# Side-chain changes in a minibinder against a Tumebacillus protein

The target is a Halobacterial output domain-containing protein from Tumebacillus.

Target sequence: MTDTNNSHLDPLLEEEPIDDIDLLLLSWAQMAAIEMIVADEEAMEAKTDLVALLMTDYDVTDITLIERTYEHYEISFRQGGEVKTVRFDTSEVESIYDL

Starting binder sequence: SPIETAIALFVGIAVRKFQAASRRGSPRLRDFARYYVRVISKQLLPLLNEEDHRLLRRRLRERAGENFDEIMEVVERVRAEQ

In silico complex, binder last:
């Protein structure tokens, strides 16, 4: 289970299922990154919609970016009363506009 | 190339979001998938030359299946607004 899903630059090449929560949290990170680079109202609205969707459909709350480095984004969240973390490679989060 | 990687990542995530929406029968996931495509296209499309646009369309056609027309409609609308 290590080395899967959340760290890959091309998820389609893996052919493995991506967990819905991981996919949505990656999207949240991407919207957060856009907000940091530009004040894009649509990215802010998308992030708000993601938070609501994650809470309603997956019981995920308290989504927080706790660390951003050149290598990774680390995100904490609460699910089922438990605090969890997930990491995404910075390239995975930022590659769309890190050109 | 970084642009080819960005295109591959965008296509992969967009397709999987539409697939997830279909699997769950979820209008909310589908609405978000469209919103995701719109927001990311606004950031990505200005960086693409004509060859890159053809690559994007080809990758979407290869992978999006039944969702190709819907995803491409959003992308083309954003491109026209640029």
């Amino acid at each position: 289970m290590t080395d899967t899903n959340n760290s890959h630059l091309d998820p389609l090449l893996e052919e493995e299922p991506i967990d819905d929560i991981d996919l949505l949290l990656l999207s949240w990170a991407q919207m957060a990154a856009i907000e940091m680079i530009v004040a894009d109202e649509e990215a802010m609205e998308a992030k708000t919609d993601l938070v609501a969707l994650l809470m309603t459909d997956y019981d995920v709350t308290d989504i927080t970016l706790i660390e951003r480095t050149y290598e990774h984004y680390e995100i904490s969240f609460r699910q089922g009363g438990e605090v969890k973390t997930v990491r995404f490679d910075t390239s995975e989060v930022e590659s769309i506009y890190d050109l | 190339s970084p642009i080819e990687t960005a295109i591959a990542l965008f296509v992969g995530i967009a397709v999987r979001k539409f697939q997830a929406a279909s699997r769950r029968g979820s209008p909310r996931l589908r609405d978000f998938a469209r919103y995701y495509v719109r927001v990311i296209s606004k950031q990505l499309l200005p960086l693409l030359n004509e060859e890159d646009h053809r690559l994007l369309r080809r990758r979407l056609r290869e992978r999006a299946g039944e969702n190709f027309d819907e995803i491409m409609e959003v992308v083309e609308r954003v491109r026209a607004e640029q």

All structures and outcomes here are computed predictions, untested by experiment.

1. The first mutant is Leu9Ile, in the binder's first helix, where the leucine rests against target Glu92. The prediction is an improvement on the starting design, and this becomes the current lead. Ile9 touches the same glutamate, so the contacts do not explain the gain.

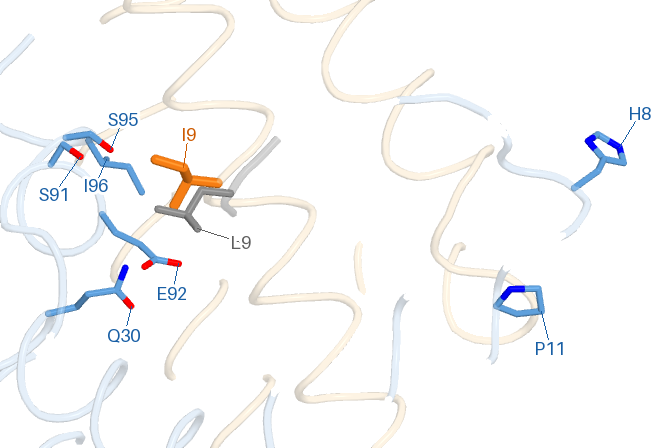
Leu9Ile near target Glu92 and Ile96, with the old side chain gray, the new one orange and target residues blue. The close-ups each come from a single predicted structure, whose polar contacts are dashed; only those that persist from model to model count as bonds in the text.

2. Binder Ile13, a turn further along, lies against target Leu26. If you make Ile13Thr, predicted binding drops sharply, so isoleucine stays. Threonine only grazes target Leu26, Gln30 and Glu92, and is probably too small and polar to cover this hydrophobic spot.

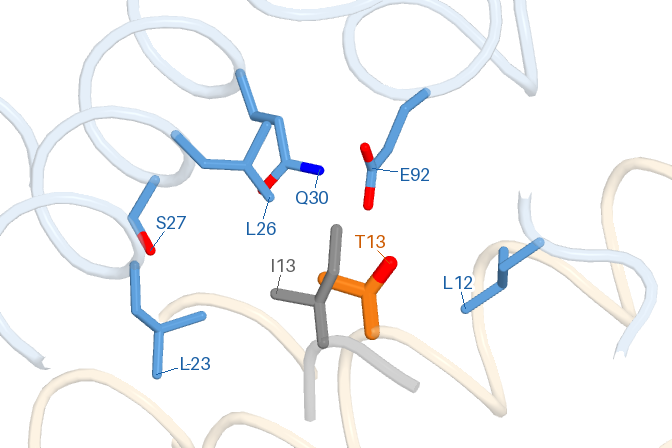
Ile13Thr with target Leu23, Leu26, Gln30 and Glu92.

3. Consider Lys17Leu, in helix 1, where the lysine leans on target Leu23 and hydrogen-bonds to its backbone and to target Ser27. Modelled binding improves greatly, and the change is kept. Leu17 gives up the hydrogen bonds but still meets Leu23, while binder Ile9 and Ile13 gain contact with target Leu12. A leucine likely suits this nonpolar patch because it covers it without the cost of partly burying a charge.

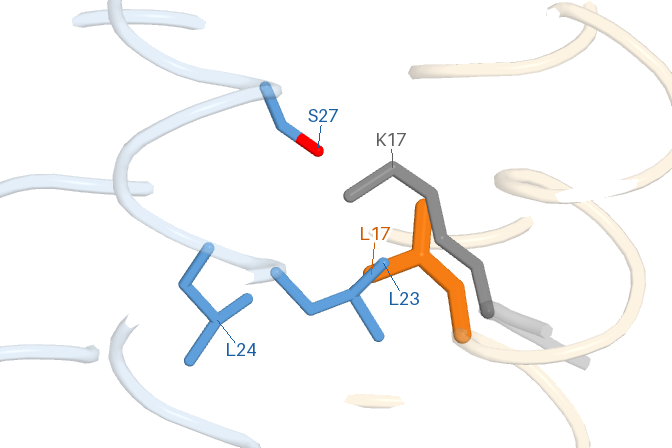
Lys17Leu beside target Leu23, Leu24 and Ser27.

4. Tyr36Thr replaces a helix 2 ring that lies across target Ser27, Gln30 and Met31 and hydrogen-bonds to Gln30. The mutant is predicted to bind far less strongly than the current lead and is dropped. Thr36 reaches only Met31. Threonine has a hydroxyl too, but apparently cannot supply the tyrosine's reach or broad packing surface.

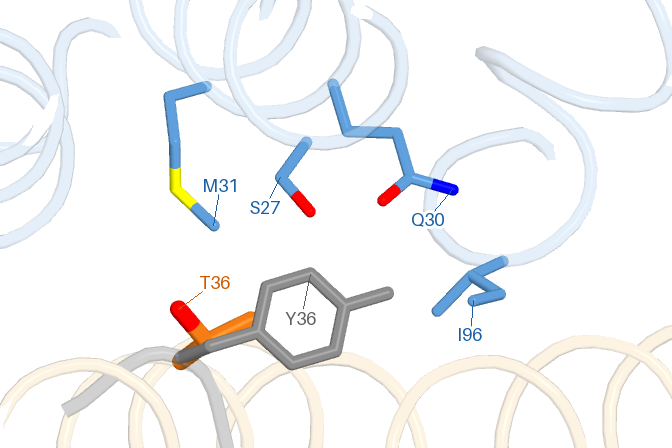
Tyr36Thr facing target Ser27, Gln30 and Met31.

5. Phe32Ala removes a helix 2 ring that touches target Leu24, Ser27, Ala46 and Leu50. It neither helps nor hurts computed binding, and the current lead keeps Phe32. Alanine just brushes target Leu53, so the ring seems to contribute less than its contacts suggest.

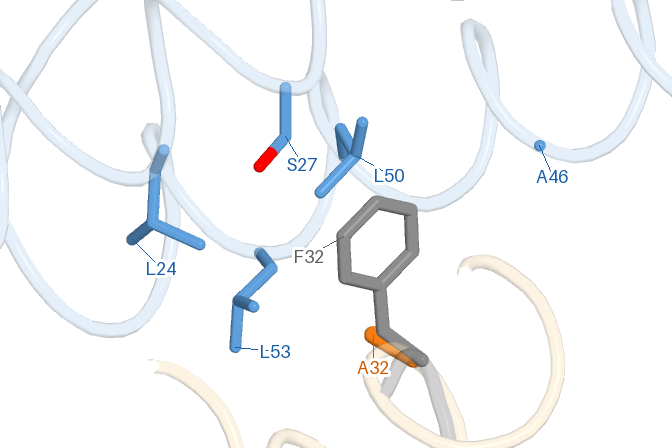
Phe32Ala among target Leu24, Ser27, Ala46, Leu50 and Leu53.

6. Leu29Asp puts an acid early in helix 2, where the leucine contacts target Leu53. The prediction is a large regression from the current lead, and leucine stays. The binder can no longer be placed reliably, so there are no new contacts to read. A carboxylate would plausibly be unwelcome beside a leucine on such an acidic target.

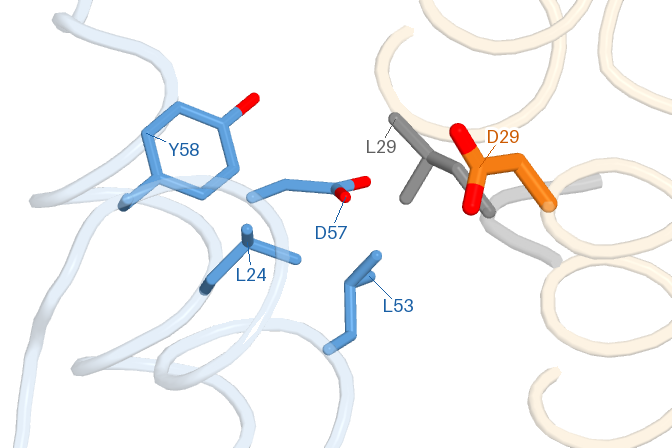
Leu29Asp with target Leu24, Leu53, Asp57 and Tyr58.

7. This mutant combines Arg16Lys and Ala20Arg in helix 1 with Tyr35Gln in helix 2. Arg16 touches target Leu12, Ile18 and Leu23 and hydrogen-bonds to nearby backbone; Ala20 scarcely reaches target Asp20; Tyr35 lies along target Glu42, Glu45 and Ala46, hydrogen-bonding to Glu45. If you make all three changes, predicted binding goes up, and the mutant becomes the current lead. Lys16 keeps only Leu23, Arg20 forms a salt bridge with Asp20, and Gln35 touches Ala46 and hydrogen-bonds to target Asp49. Binder Arg24 also takes over from Arg23 in pairing with Asp20. Better pairing with the target's acids may be the reason, though no single change can take the credit.

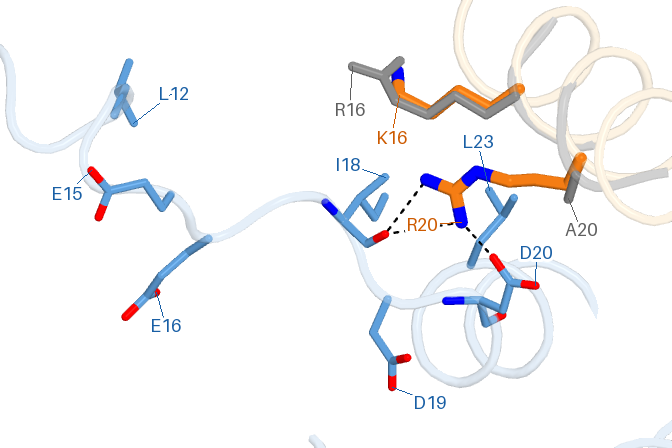
Arg16Lys and Ala20Arg near target Leu12, Ile18, Asp20 and Leu23.

8. Leu17Lys, Arg24Ser and Phe32Tyr come together. Leu17 sits on target Leu23; Arg24, late in helix 1, pairs with target Asp20 and hydrogen-bonds to target Tyr58; Phe32 meets target Ser27, Ala46 and Leu50. The combination greatly worsens modelled binding and is discarded. No trustworthy arrangement of the complex emerges. Undoing the favorable leucine of mutant 3 is the obvious suspect, although the other changes may contribute.

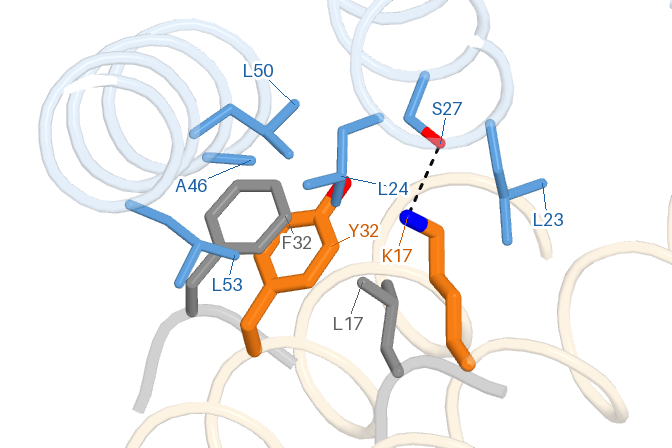
Phe32Tyr and Leu17Lys with target Leu23, Ser27, Ala46 and Leu50.

9. Next are Arg20Tyr, Phe32Ile and Val39Ala. Arg20 pairs with target Asp20, Phe32 sits as before, and Val39, in helix 2, nestles among target Met31, Glu42 and Ala43. The mutant is expected to bind far less strongly than the current lead, which stands. Tyr20 trades the salt bridge for hydrogen bonds to target Asp20 and Tyr58, Ile32 meets target Asp49, Leu50 and Leu53, and Ala39 keeps the valine's neighbors. Binder Gln35 and Arg28 lose their polar links to target Asp49 and Asp57. Alanine may underfill the valine's site, but the effects cannot be separated.

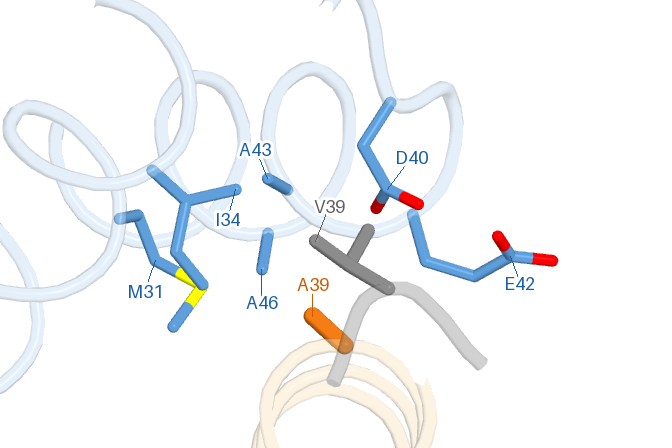
Val39Ala among target Met31, Glu42 and Ala43.

10. Arg24Leu replaces the helix 1 arginine that engages target Asp20 and Tyr58. Predicted binding is neither helped nor hurt, and the change is not kept. Leucine makes only glancing contact with either residue. The lost salt bridge seems dispensable, perhaps because binder Arg20 also pairs with Asp20.

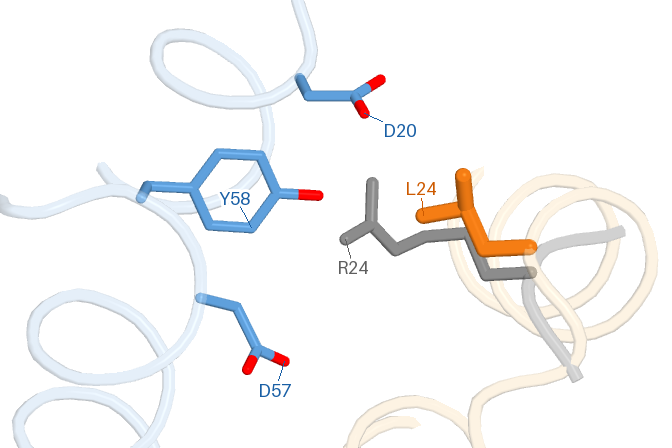
Arg24Leu beside target Asp20, Asp57 and Tyr58.

11. Ala6Thr in helix 1 is combined with Gln35Phe and Arg38Lys in helix 2. Ala6 touches target Ser95 and Ile96, Gln35 hydrogen-bonds to target Asp49, and Arg38 pairs with target Glu42. The prediction is essentially no different from the current lead, so none is carried forward. Thr6 adds a hydrogen bond to the Ser95 backbone and reaches target Leu99, Phe35 lies along target Glu42, Glu45 and Ala46, and Lys38 preserves the salt bridge. These gains may be offset by losing the bond to Asp49 and the bridge from binder Lys42 to target Asp40.

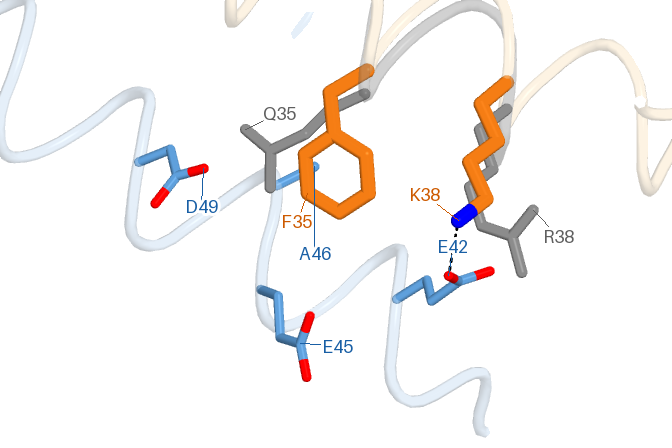
Gln35Phe and Arg38Lys facing target Glu42, Glu45, Ala46 and Asp49.

12. Binder Lys16 rests against target Leu23. If you make Lys16Leu, computed binding stays put, as does the current lead. Leucine makes the same contact, which suggests that the lysine's charge matters little here.

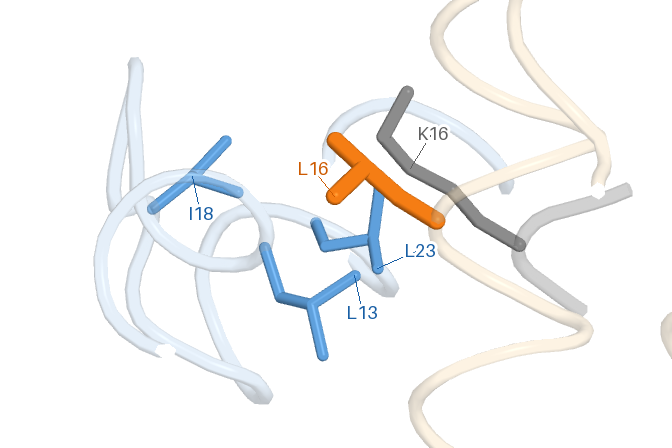
Lys16Leu near target Leu13, Ile18 and Leu23.

13. Consider Phe32Leu, which puts an aliphatic side chain where the ring meets target Ser27, Ala46 and Leu50. It leaves predicted binding about the same and is not adopted. Leucine keeps Leu50 and picks up target Asp49 and Leu53, apparently an even exchange.

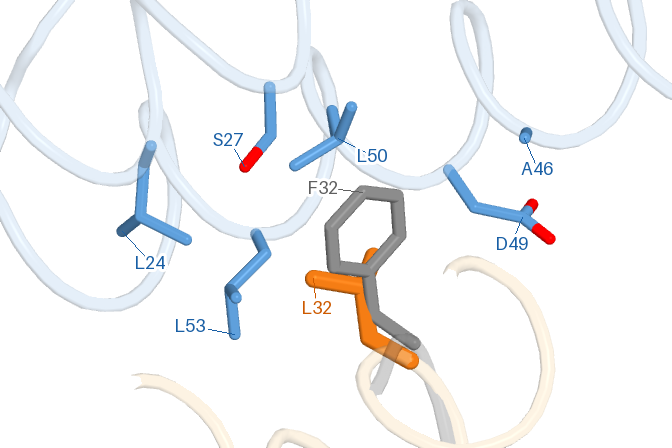
Phe32Leu with target Ser27, Ala46, Asp49, Leu50 and Leu53.

14. Arg20Leu removes a helix 1 salt bridge to target Asp20. The mutant is predicted to bind about as strongly as the current lead, which is retained. Leu20 lies against target Asp20 and Leu24, and binder Arg23 now pairs with Asp20. The neighboring arginines can probably cover for one another.

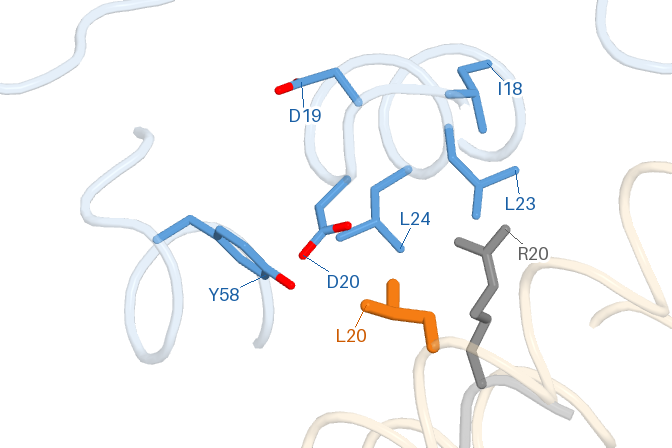
Arg20Leu beside target Asp20, Leu23 and Leu24.

15. Phe32Val puts a small, branched side chain in place of the ring that contacts target Ser27, Ala46 and Leu50. It neither helps nor hurts modelled binding, and Phe32 stays. Valine finds target Asp49, Leu50 and Leu53, as leucine did. Taken with the alanine result, this suggests that nonpolar side chains of quite different sizes serve here.

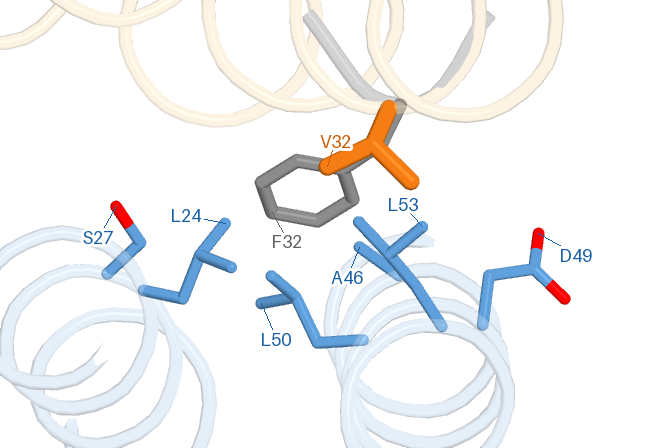
Phe32Val among target Ala46, Asp49, Leu50 and Leu53.

16. Ser26Asn, in the loop after helix 1, comes with Val39Met and Leu47Phe in helix 2. Ser26 hardly reaches target Asp57, Val39 sits among target Met31, Glu42 and Ala43, and Leu47 touches target Leu99. The prediction is a regression from the current lead, and the set is dropped. Asn26 gains a hydrogen bond to Asp57, and Met39 and Phe47 keep the old partners, but binder Ile3, Ala6 and Ile9 lose target Leu99, Ser95 and Glu92, respectively. The bulkier side chains may shift the start of helix 1, though no one change can be blamed.

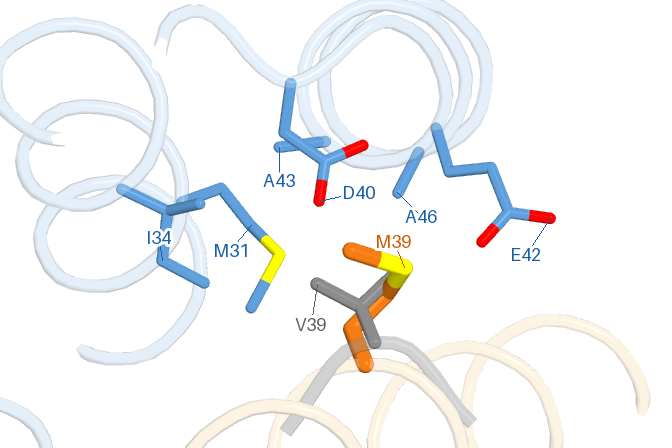
Val39Met with target Met31, Ile34, Glu42 and Ala43.

17. Lys16Gly removes the helix 1 side chain at position 16, which touches target Leu23. If you make this change, expected binding holds steady, and the current lead stands. Glycine has almost no contact with Leu23, while binder Ala8 and Ile9 pick up target Leu13 and Leu9. As in mutant 12, the lysine appears to add little.

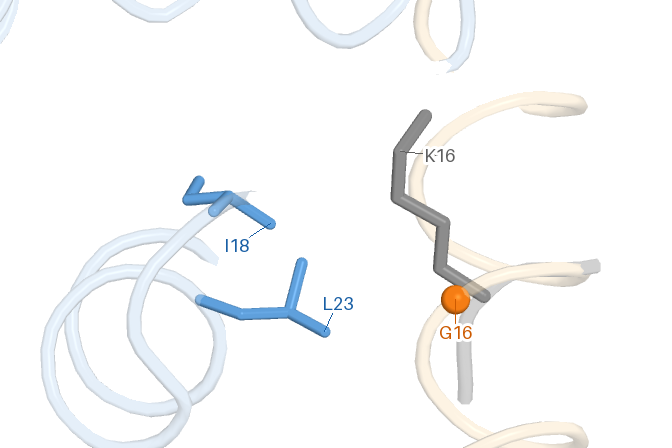
Lys16Gly near target Ile18 and Leu23.

18. Consider Val39Phe, which brings a ring into the helix 2 site bounded by target Met31, Glu42 and Ala43. It makes predicted binding much worse, and valine stays. Phe39 keeps Met31 and Ala43 and exchanges Glu42 for target Ile34, while binder Tyr36 and Ile40 both lose Met31. The ring is probably too large and disturbs its neighbors' packing around that methionine.

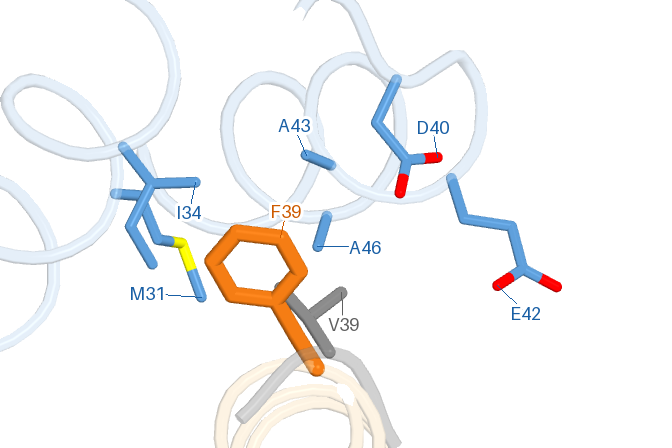
Val39Phe among target Met31, Ile34, Glu42 and Ala43.

The best design overall is mutant 7, which carries Leu9Ile, Arg16Lys, Lys17Leu, Ala20Arg and Tyr35Gln. It is predicted to bind far better than the starting design, and its interface is modelled with confidence.

Final binder sequence: SPIETAIAIFVGIAVKLFQRASRRGSPRLRDFARQYVRVISKQLLPLLNEEDHRLLRRRLRERAGENFDEIMEVVERVRAEQ

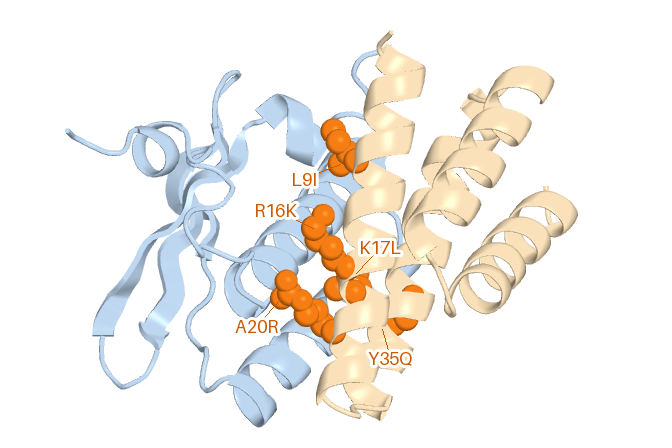
The final complex, with the target pale blue, the binder pale orange and the side chains that differ from the start as orange spheres.

The predictions favor a binder with closely fitted nonpolar contacts on two helices, bordered by basic and polar residues. On binder helix 1, they prefer isoleucine to leucine at 9, isoleucine to threonine at 13, and leucine to lysine at 17, with the latter two positions covering the patch at target Leu23 and Leu26. On helix 2, they favor Tyr36, long enough to span target Ser27, Gln30 and Met31 and hydrogen-bond to Gln30, and a compact Val39 beside Met31. Every mutant that replaces this valine fares worse, although only phenylalanine is tested alone.

Around that core, the favored design meets target Asp20 with Arg20 and Arg24, target Asp49 with Gln35, and target Glu42 with Arg38 and Lys42. There is latitude here, since either Arg20 or Arg24 can become leucine with little predicted effect. Binder position 16 also accepts leucine or glycine, and position 32 accepts alanine, valine or leucine. What the predictions argue against is a short polar side chain at binder position 13 or 36, a lysine at 17, an aspartate at 29 and a bulky ring at 39.